A tyrosine juts from a helix of bS16, a protein of the bacterial small ribosomal subunit, beside a surface that mixes nonpolar side chains with lysines and arginines. This is the target for a 79-residue helical minibinder. All structures and binding changes here come from computation, and none is confirmed by measurement.

Target: MPVKIRLQRHGKKGKPFYWIVAADSRSKRDGKYLDKIGTYNPNTNPATINLDVDSAVQWLENGAQPTDTARAILGYKGAMLKRHLKGGVKKGAFTEEQMEEKFNAWLEEKEGKIANKASGLSKEEDKKAAEALAAEKAVNEARIAANTPEPEAPAEEEAPAAEASSEEE

Starting binder: QSDRERLVEAAQEFEDLVDEAFADMEEEEEELLEAARDAELLVNFRFLFGEEYDGPEPLTLEEALAQMDGIVEAVRAAR

Co-folded model of the target and the binder:
């Protein structure tokens, strides 16, 4: 029987929660399944995905067909890459150890990007606010300078060690 | 209201409409319901993760909302 990898809806109205499952294609979406390989929680920010990557790869190698959403999730968590890399080991392009190194390098880089994005979203909001304020101040200062001649000050005794201005009071 | 909050609210309304529309559906309509929900899930995933996955290009909020409306219309036409 054809097997699909798909999302099975759980949770409550207003708070959907999804199981990523391998199931017979003729089973109802939320019915019987053969294996639960992960979860997808869109309610968190950022949304969270947990996937047993090795189980997913094994189902893919066994001919399971992911739905479009499941395929996107499998790509996001690296199951598609790892399946591809296993093909390289089978062809003798590299060893299994090299495959694990390649996958772990990808995984570490991916996790770093995700962590930077989560941290950066918070900092980016703060930075954008500060930049907008600074830009607004700069425009205002330029407008004030254009409208307010600055006739004075230095005209006096700038030659004589104007450290008088360092007035250090 | 943030763009993310708008999408979550729209997705909730979509799920409620689909759940009501198919509350008493016959078994033969299960494939239609499943396809509609996967399409909506993909729209949400593309919006939430668009720049970080290998797949269709990311969606803006307005594109995601428009695609959800299109899925609802297709379901209504098929029923």
């Amino acid at each position: 029987m054809p097997v699909k990898i798909r999302l099975q809806r759980h949770g409550k109205k207003g708070k959907p929660f999804y199981w990523i499952v391998a199931a017979d294609s003729r089973s109802k979406r939320d019915g019987k399944y053969l294996d639960k390989i992960g979860t997808y929680n869109p309610n968190t920010n950022p949304a969270t995905i947990n996937l047993d990557v090795d189980s997913a790869v094994q189902w893919l190698e066994n001919g399971a067909q992911p739905t479009d959403t499941a395929r996107a999730i499998l790509g996001y968590k690296g199951a598609m890459l790892k399946r591809h890399l296993k093909g390289g080991v089978k062809k003798g392009a590299f060893t299994e150890e090299q495959m694990e190194e390649k996958f772990n390098a990808w995984l570490e880089e991916k996790e770093g990007k995700i962590a930077n994005k989560a941290s950066g979203l918070s900092k980016e909001e703060d930075k954008k606010a500060a930049e907008a304020l600074a830009a607004e101040k700069a425009v205002n200062e330029a407008r004030i300078a254009a409208n307010t001649p600055e006739p004075e000050a230095p005209a006096e005794e700038e030659a004589p060690a104007a450290e008088a201005s360092s007035e250090e009071e | 209201q943030s763009d993310r909050e708008r999408l979550v609210e729209a997705a909730q309304e979509f799920e409620d409409l689909v759940d009501e529309a198919f509350a008493d559906m016959e078994e033969e309509e299960e494939e239609l319901l499943e396809a509609a929900r996967d399409a909506e899930l993909l729209v949400n995933f593309r919006f939430l993760f668009g720049e970080e996955y290998d797949g269709p290009e990311p969606l803006t909020l307005e594109e995601a909302l428009a695609q959800m409306d299109g899925i609802v219309e297709a379901v209504r036409a098929a029923r």

Each step makes replacements in the parent, the best binder so far, and is compared with it.

Is D19E a help, a hindrance, or neither for binding? Prediction: neither, really. In the binder's first helix, Asp19 forms a salt bridge with target Arg9, while the longer Glu19 finds no steady partner. That bridge seems dispensable, and the parent stays.

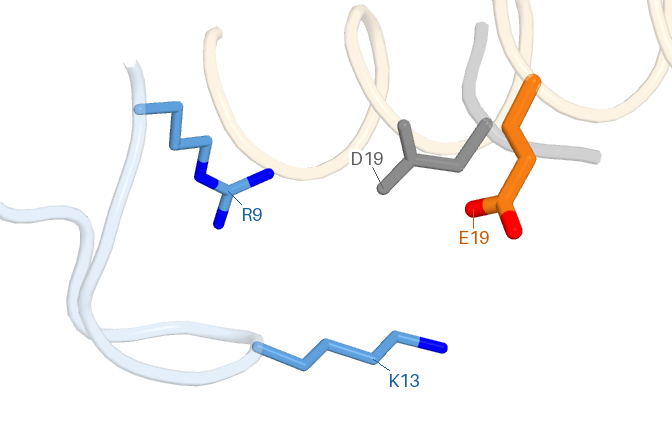
D19E near target Arg9 and Lys13, with the old side chain gray, the new one orange and target residues blue. These views use one predicted model apiece and draw its polar contacts as dashes; the description keeps to bonds found in a majority of the models.

Would you tag the V8I, P56M variant better, worse or a tie? Prediction: better. Neither old residue has a steady contact. Now Ile8, in the first helix, rests against target Pro16, and the binder's loop residue Met56 grazes target Ala72. Added nonpolar contact may explain the gain, though neither replacement is tested alone. Both carry forward.

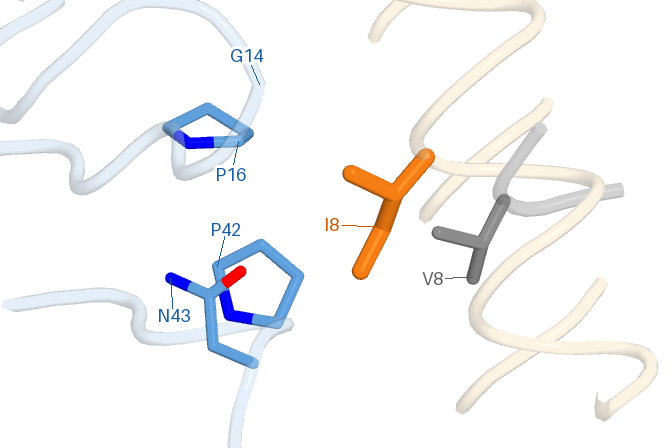
V8I with target Gly14, Pro16, Pro42 and Asn43.

Is the effect of Y53E with M56F on affinity enhancing, neutral or detrimental? Prediction: neutral. The binder's loop residue Tyr53 lies against target Ala72, Gly75 and Tyr76, whereas Glu53 meets target Lys113. Phe56 settles onto target Ala72, perhaps making up for the lost ring. The parent stays.

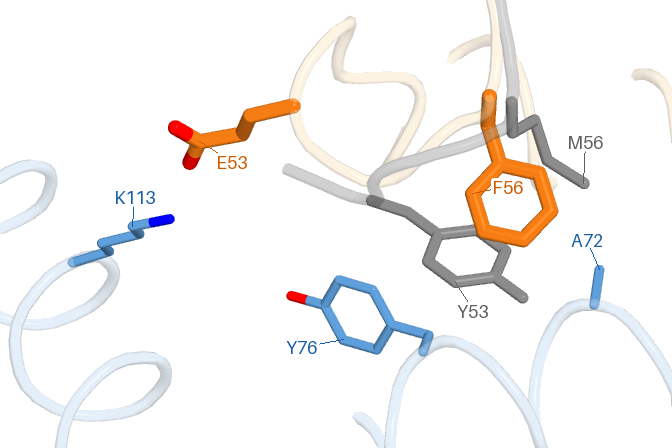
Y53E and M56F with target Ala72, Tyr76 and Lys113, the old binder overlaid on the new pose.

Is F49I a gain, a loss or neutral for binding? Prediction: neutral. Phe49, in the binder's second helix, spans target Tyr40, Ala47, Ile49 and Tyr76. The smaller isoleucine keeps only Tyr76, but binder Phe45 picks up target Tyr40, which may compensate. Phe49 remains.

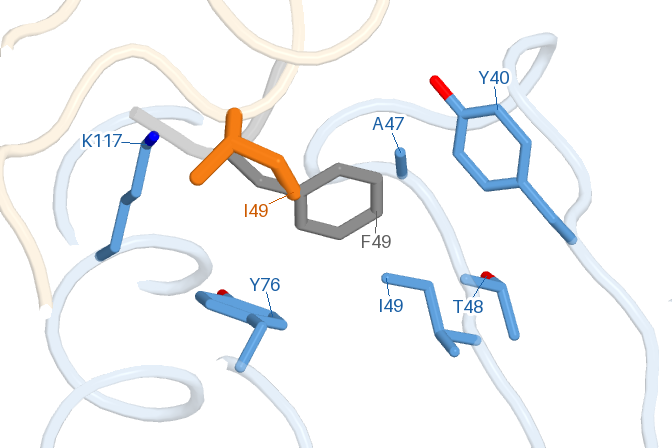
F49I with target Tyr40, Ala47, Ile49 and Tyr76.

If we introduce D38E, should we expect improvement? Prediction: no, expect a decline. From the second helix, Asp38 hydrogen-bonds to target Thr67, Thr69 and the backbone of Asp68. Glu38 keeps bonds only to Thr69. The charge is unchanged, so the extra carbon probably spoils a fit suited to a short side chain. Asp38 remains.

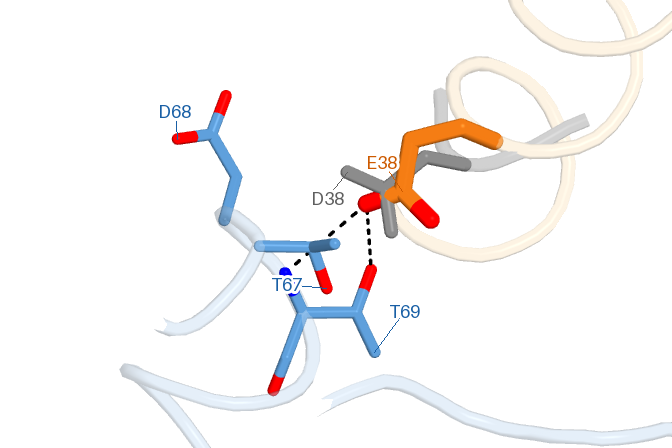
D38E with target Thr67, Asp68 and Thr69.

What is your verdict on Q12Y, D38R and N44I together: help, hindrance or neither? Prediction: a severe hindrance. In the parent, Gln12 hydrogen-bonds to target Arg9 and the Gly14 backbone, Asp38 holds the target threonines, and Asn44 bonds to target Tyr40. The variant cannot be placed reliably, so its contacts are unknown and the blame cannot be divided. It is dropped.

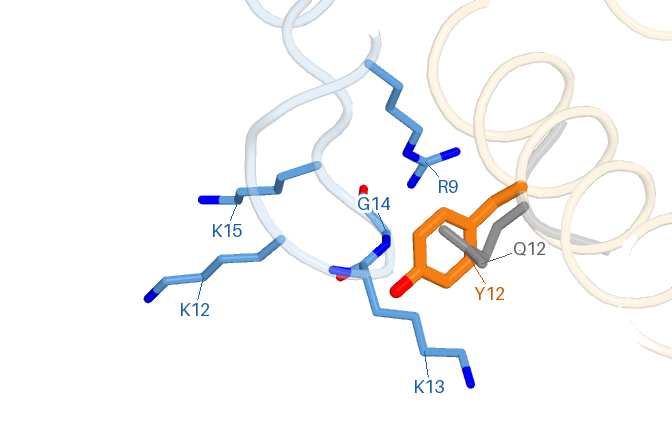
Q12Y near target Arg9, Lys13 and Gly14, the variant overlaid on the parent's pose.

Better, worse or a tie for R37V, L41H and E51M? Prediction: worse. Val37 only brushes target Arg29, which Arg37 lies against despite their like charges. His41 keeps the leucine's partners, target Leu7, Tyr18 and Thr69, but brings polarity to a largely nonpolar patch. Met51 forfeits the glutamate's salt bridge to target Lys117. Any of these could contribute, and none is kept.

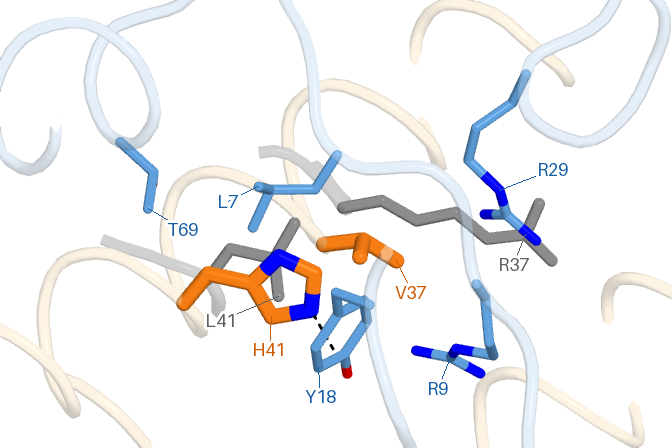
L41H and R37V with target Leu7, Tyr18, Arg29 and Thr69.

How would you classify R37Y with D38R: enhancing, neutral or detrimental? Prediction: strongly detrimental. Binder Arg37's contact with target Arg29 and Asp38's hydrogen bonds give way to an uncertain placement. Both variants carrying D38R fare badly, suggesting that a long cation does not suit this spot, although it is never tested alone. The parent stays.

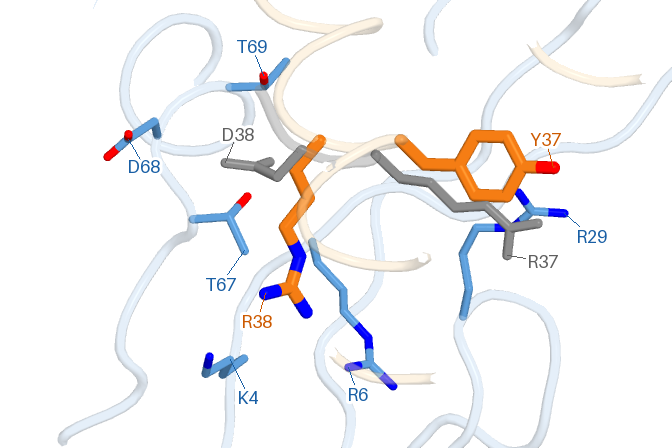
D38R and R37Y with target Arg29, Thr67, Asp68 and Thr69.

Gain, loss or neutral for E30Q? Prediction: neutral. Glutamate and glutamine alike only skim target Lys28 from the second helix, so the charge seems to matter little. Glu30 remains.

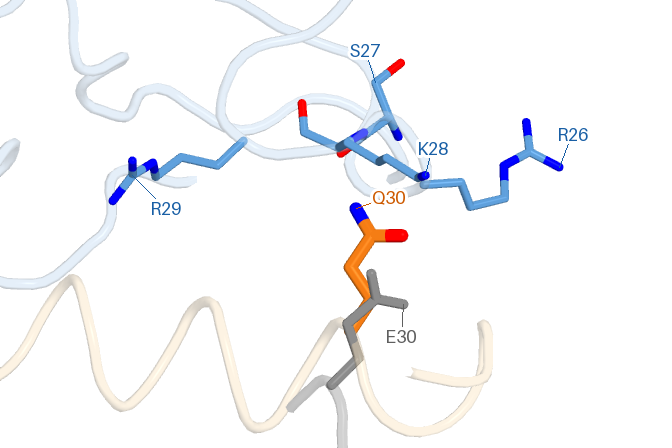
E30Q with target Lys28 and Arg29.

Should F49M, E51D and Y53F improve the binder? Prediction: no, expect no meaningful change. Met49 keeps target Ala47, Ile49 and Tyr76, while binder Phe45 again takes up target Tyr40. Asp51 loses the bridge to target Lys117. Phe53 keeps the tyrosine's partners, suggesting that the ring does the packing. The parent stays.

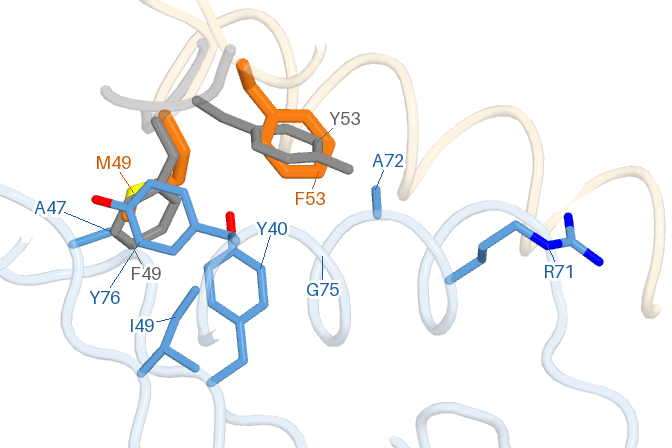
F49M and Y53F with target Tyr40, Ile49, Ala72 and Tyr76.

Do S2T, R4Q and E15M help, hinder or do neither? Prediction: they help. Binder position 2 has no steady contact either way. Gln4 keeps the arginine's hydrogen bonds to the backbone of target Pro42 and Thr44 but leaves Asn45. Met15 still lies against target Arg9, without the glutamate's salt bridges to Arg9 and Arg29. These contacts do not explain the gain. All three carry forward.

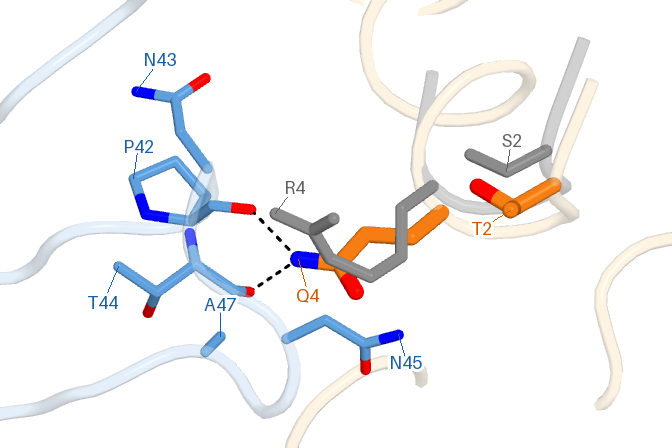
R4Q and S2T with target Pro42, Thr44 and Asn45.

Which tag fits M15Q, E30P and L41V: better, worse or tie? Prediction: a tie. Gln15 stays against target Arg9 and adds a hydrogen bond to Arg29. Pro30 loses the salt bridge to target Lys28 that Glu30 makes in this parent. Val41, still nonpolar, trades target Leu7 for Tyr40. Gains and losses may cancel, and the parent stays.

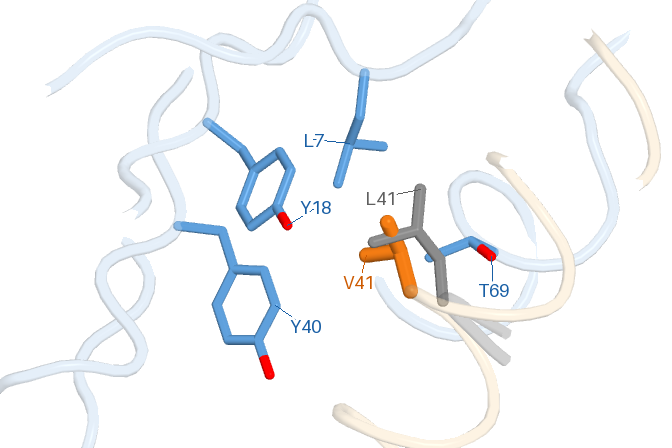
L41V with target Leu7, Tyr18, Tyr40 and Thr69.

Is E52L enhancing, neutral or detrimental for affinity? Prediction: enhancing. In the binder's loop, Glu52 hydrogen-bonds to target Tyr76 and pairs with Lys117. Leu52 instead nestles against target Ile114 and Lys117. Lysine has a long hydrocarbon stem, and covering nonpolar surface here seems worth more than an exposed salt bridge. Leu52 carries forward.

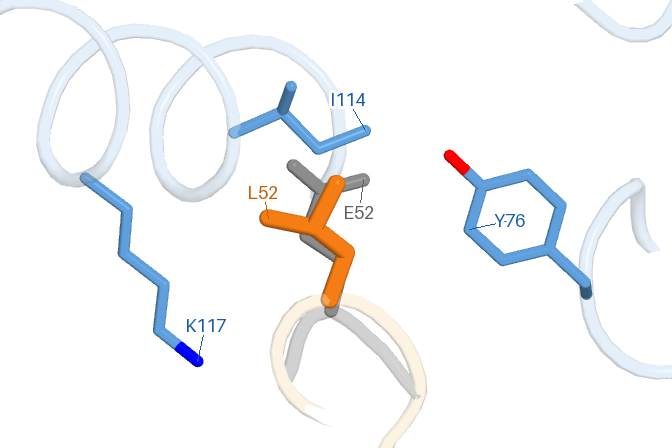
E52L with target Tyr76, Ile114 and Lys117.

How would you label D38L with N44F: gain, loss or neutral? Prediction: a large loss. Leu38 touches target Asp68 and keeps a backbone bond to Thr69, but cannot make the aspartate's side-chain hydrogen bonds. Phe44 swaps the asparagine's bond to target Tyr40 for contact with Ala47. The binder adopts a different pose, plausibly because these polar anchors are gone. Neither replacement is kept.

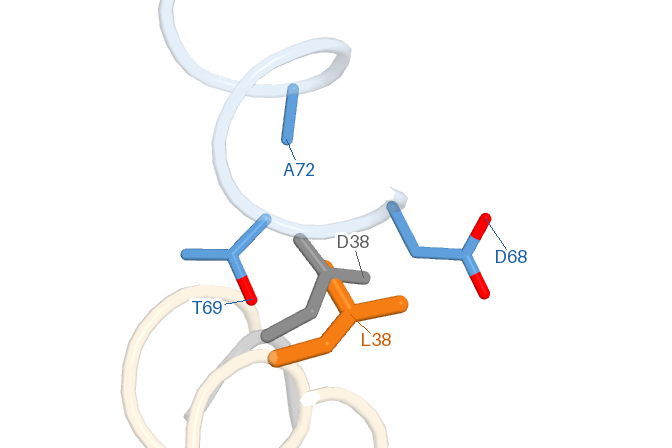
D38L with target Asp68, Thr69 and Ala72, the old binder overlaid on the new pose.

If we introduce N44Q, should binding improve? Prediction: yes, improvement expected. Both amides hydrogen-bond from the second helix to target Tyr40. Glutamine may reach it more comfortably or stabilize the helix, but the contacts alone show no cause. Gln44 carries forward.

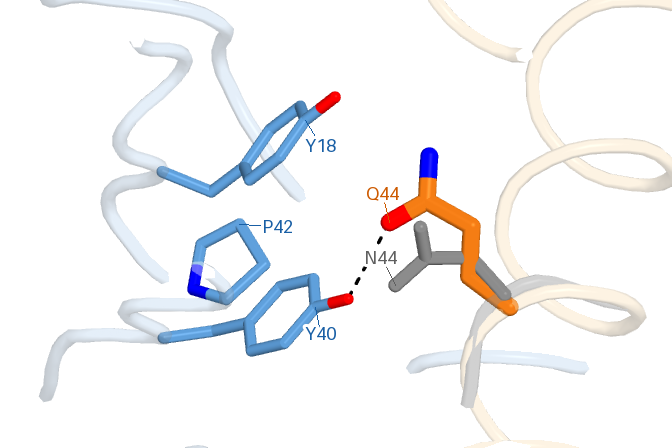
N44Q with target Tyr18, Tyr40 and Pro42.

Are L42H and F45Q a help, a hindrance or neither? Prediction: a major hindrance. His42 keeps the leucine's contacts with target Asp68 and Thr69. Phe45 fills the patch formed by target Ile49, Ala72, Ile73 and Tyr76, which Gln45 abandons for Thr69. Losing that nonpolar packing is the likelier cause, though the replacements are not separated. The parent stays.

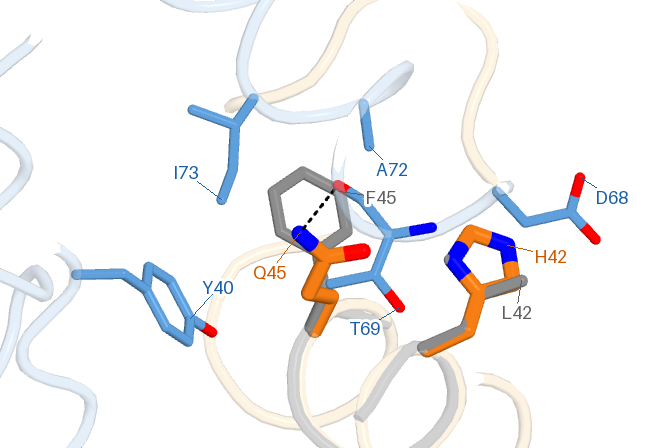
F45Q and L42H with target Thr69, Ala72 and Ile73, the old binder overlaid on the new pose.

The best design carries S2T, R4Q, V8I, E15M, N44Q, E52L and P56M. Its interface is modelled with confidence, and it is predicted to bind far better than the starting binder.

Final binder: QTDQERLIEAAQEFMDLVDEAFADMEEEEEELLEAARDAELLVQFRFLFGELYDGMEPLTLEEALAQMDGIVEAVRAAR

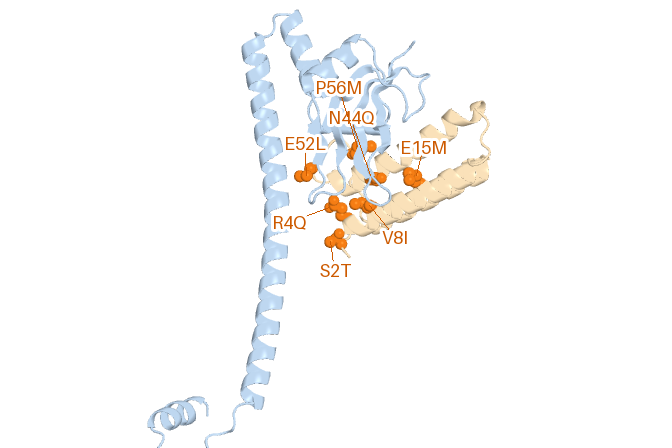
The final complex, with the target pale blue, the binder pale orange and side chains that differ from the start as orange spheres.

For this target, the predictions favor a nonpolar core flanked by well-fitted hydrogen bonds. The core places binder Phe45 on target Ile49, Ala72, Ile73 and Tyr76, and binder Leu41 on target Leu7 and Tyr18. Beside them, binder position 49 accepts phenylalanine, isoleucine or methionine. The favored polar anchors are a short aspartate at binder position 38, facing target Thr67 and Thr69, and glutamine at 44, facing target Tyr40. At the edges, leucine at binder position 52 suits target Ile114 and Lys117, and isoleucine at 8, against target Pro16, belongs to an improved pair.

The predictions argue against lengthening Asp38 or removing its hydrogen bonds, and, less firmly, against polar residues at binder positions 41 and 45. Although the target is rich in positive charges, several salt bridges to them can go without a predicted cost.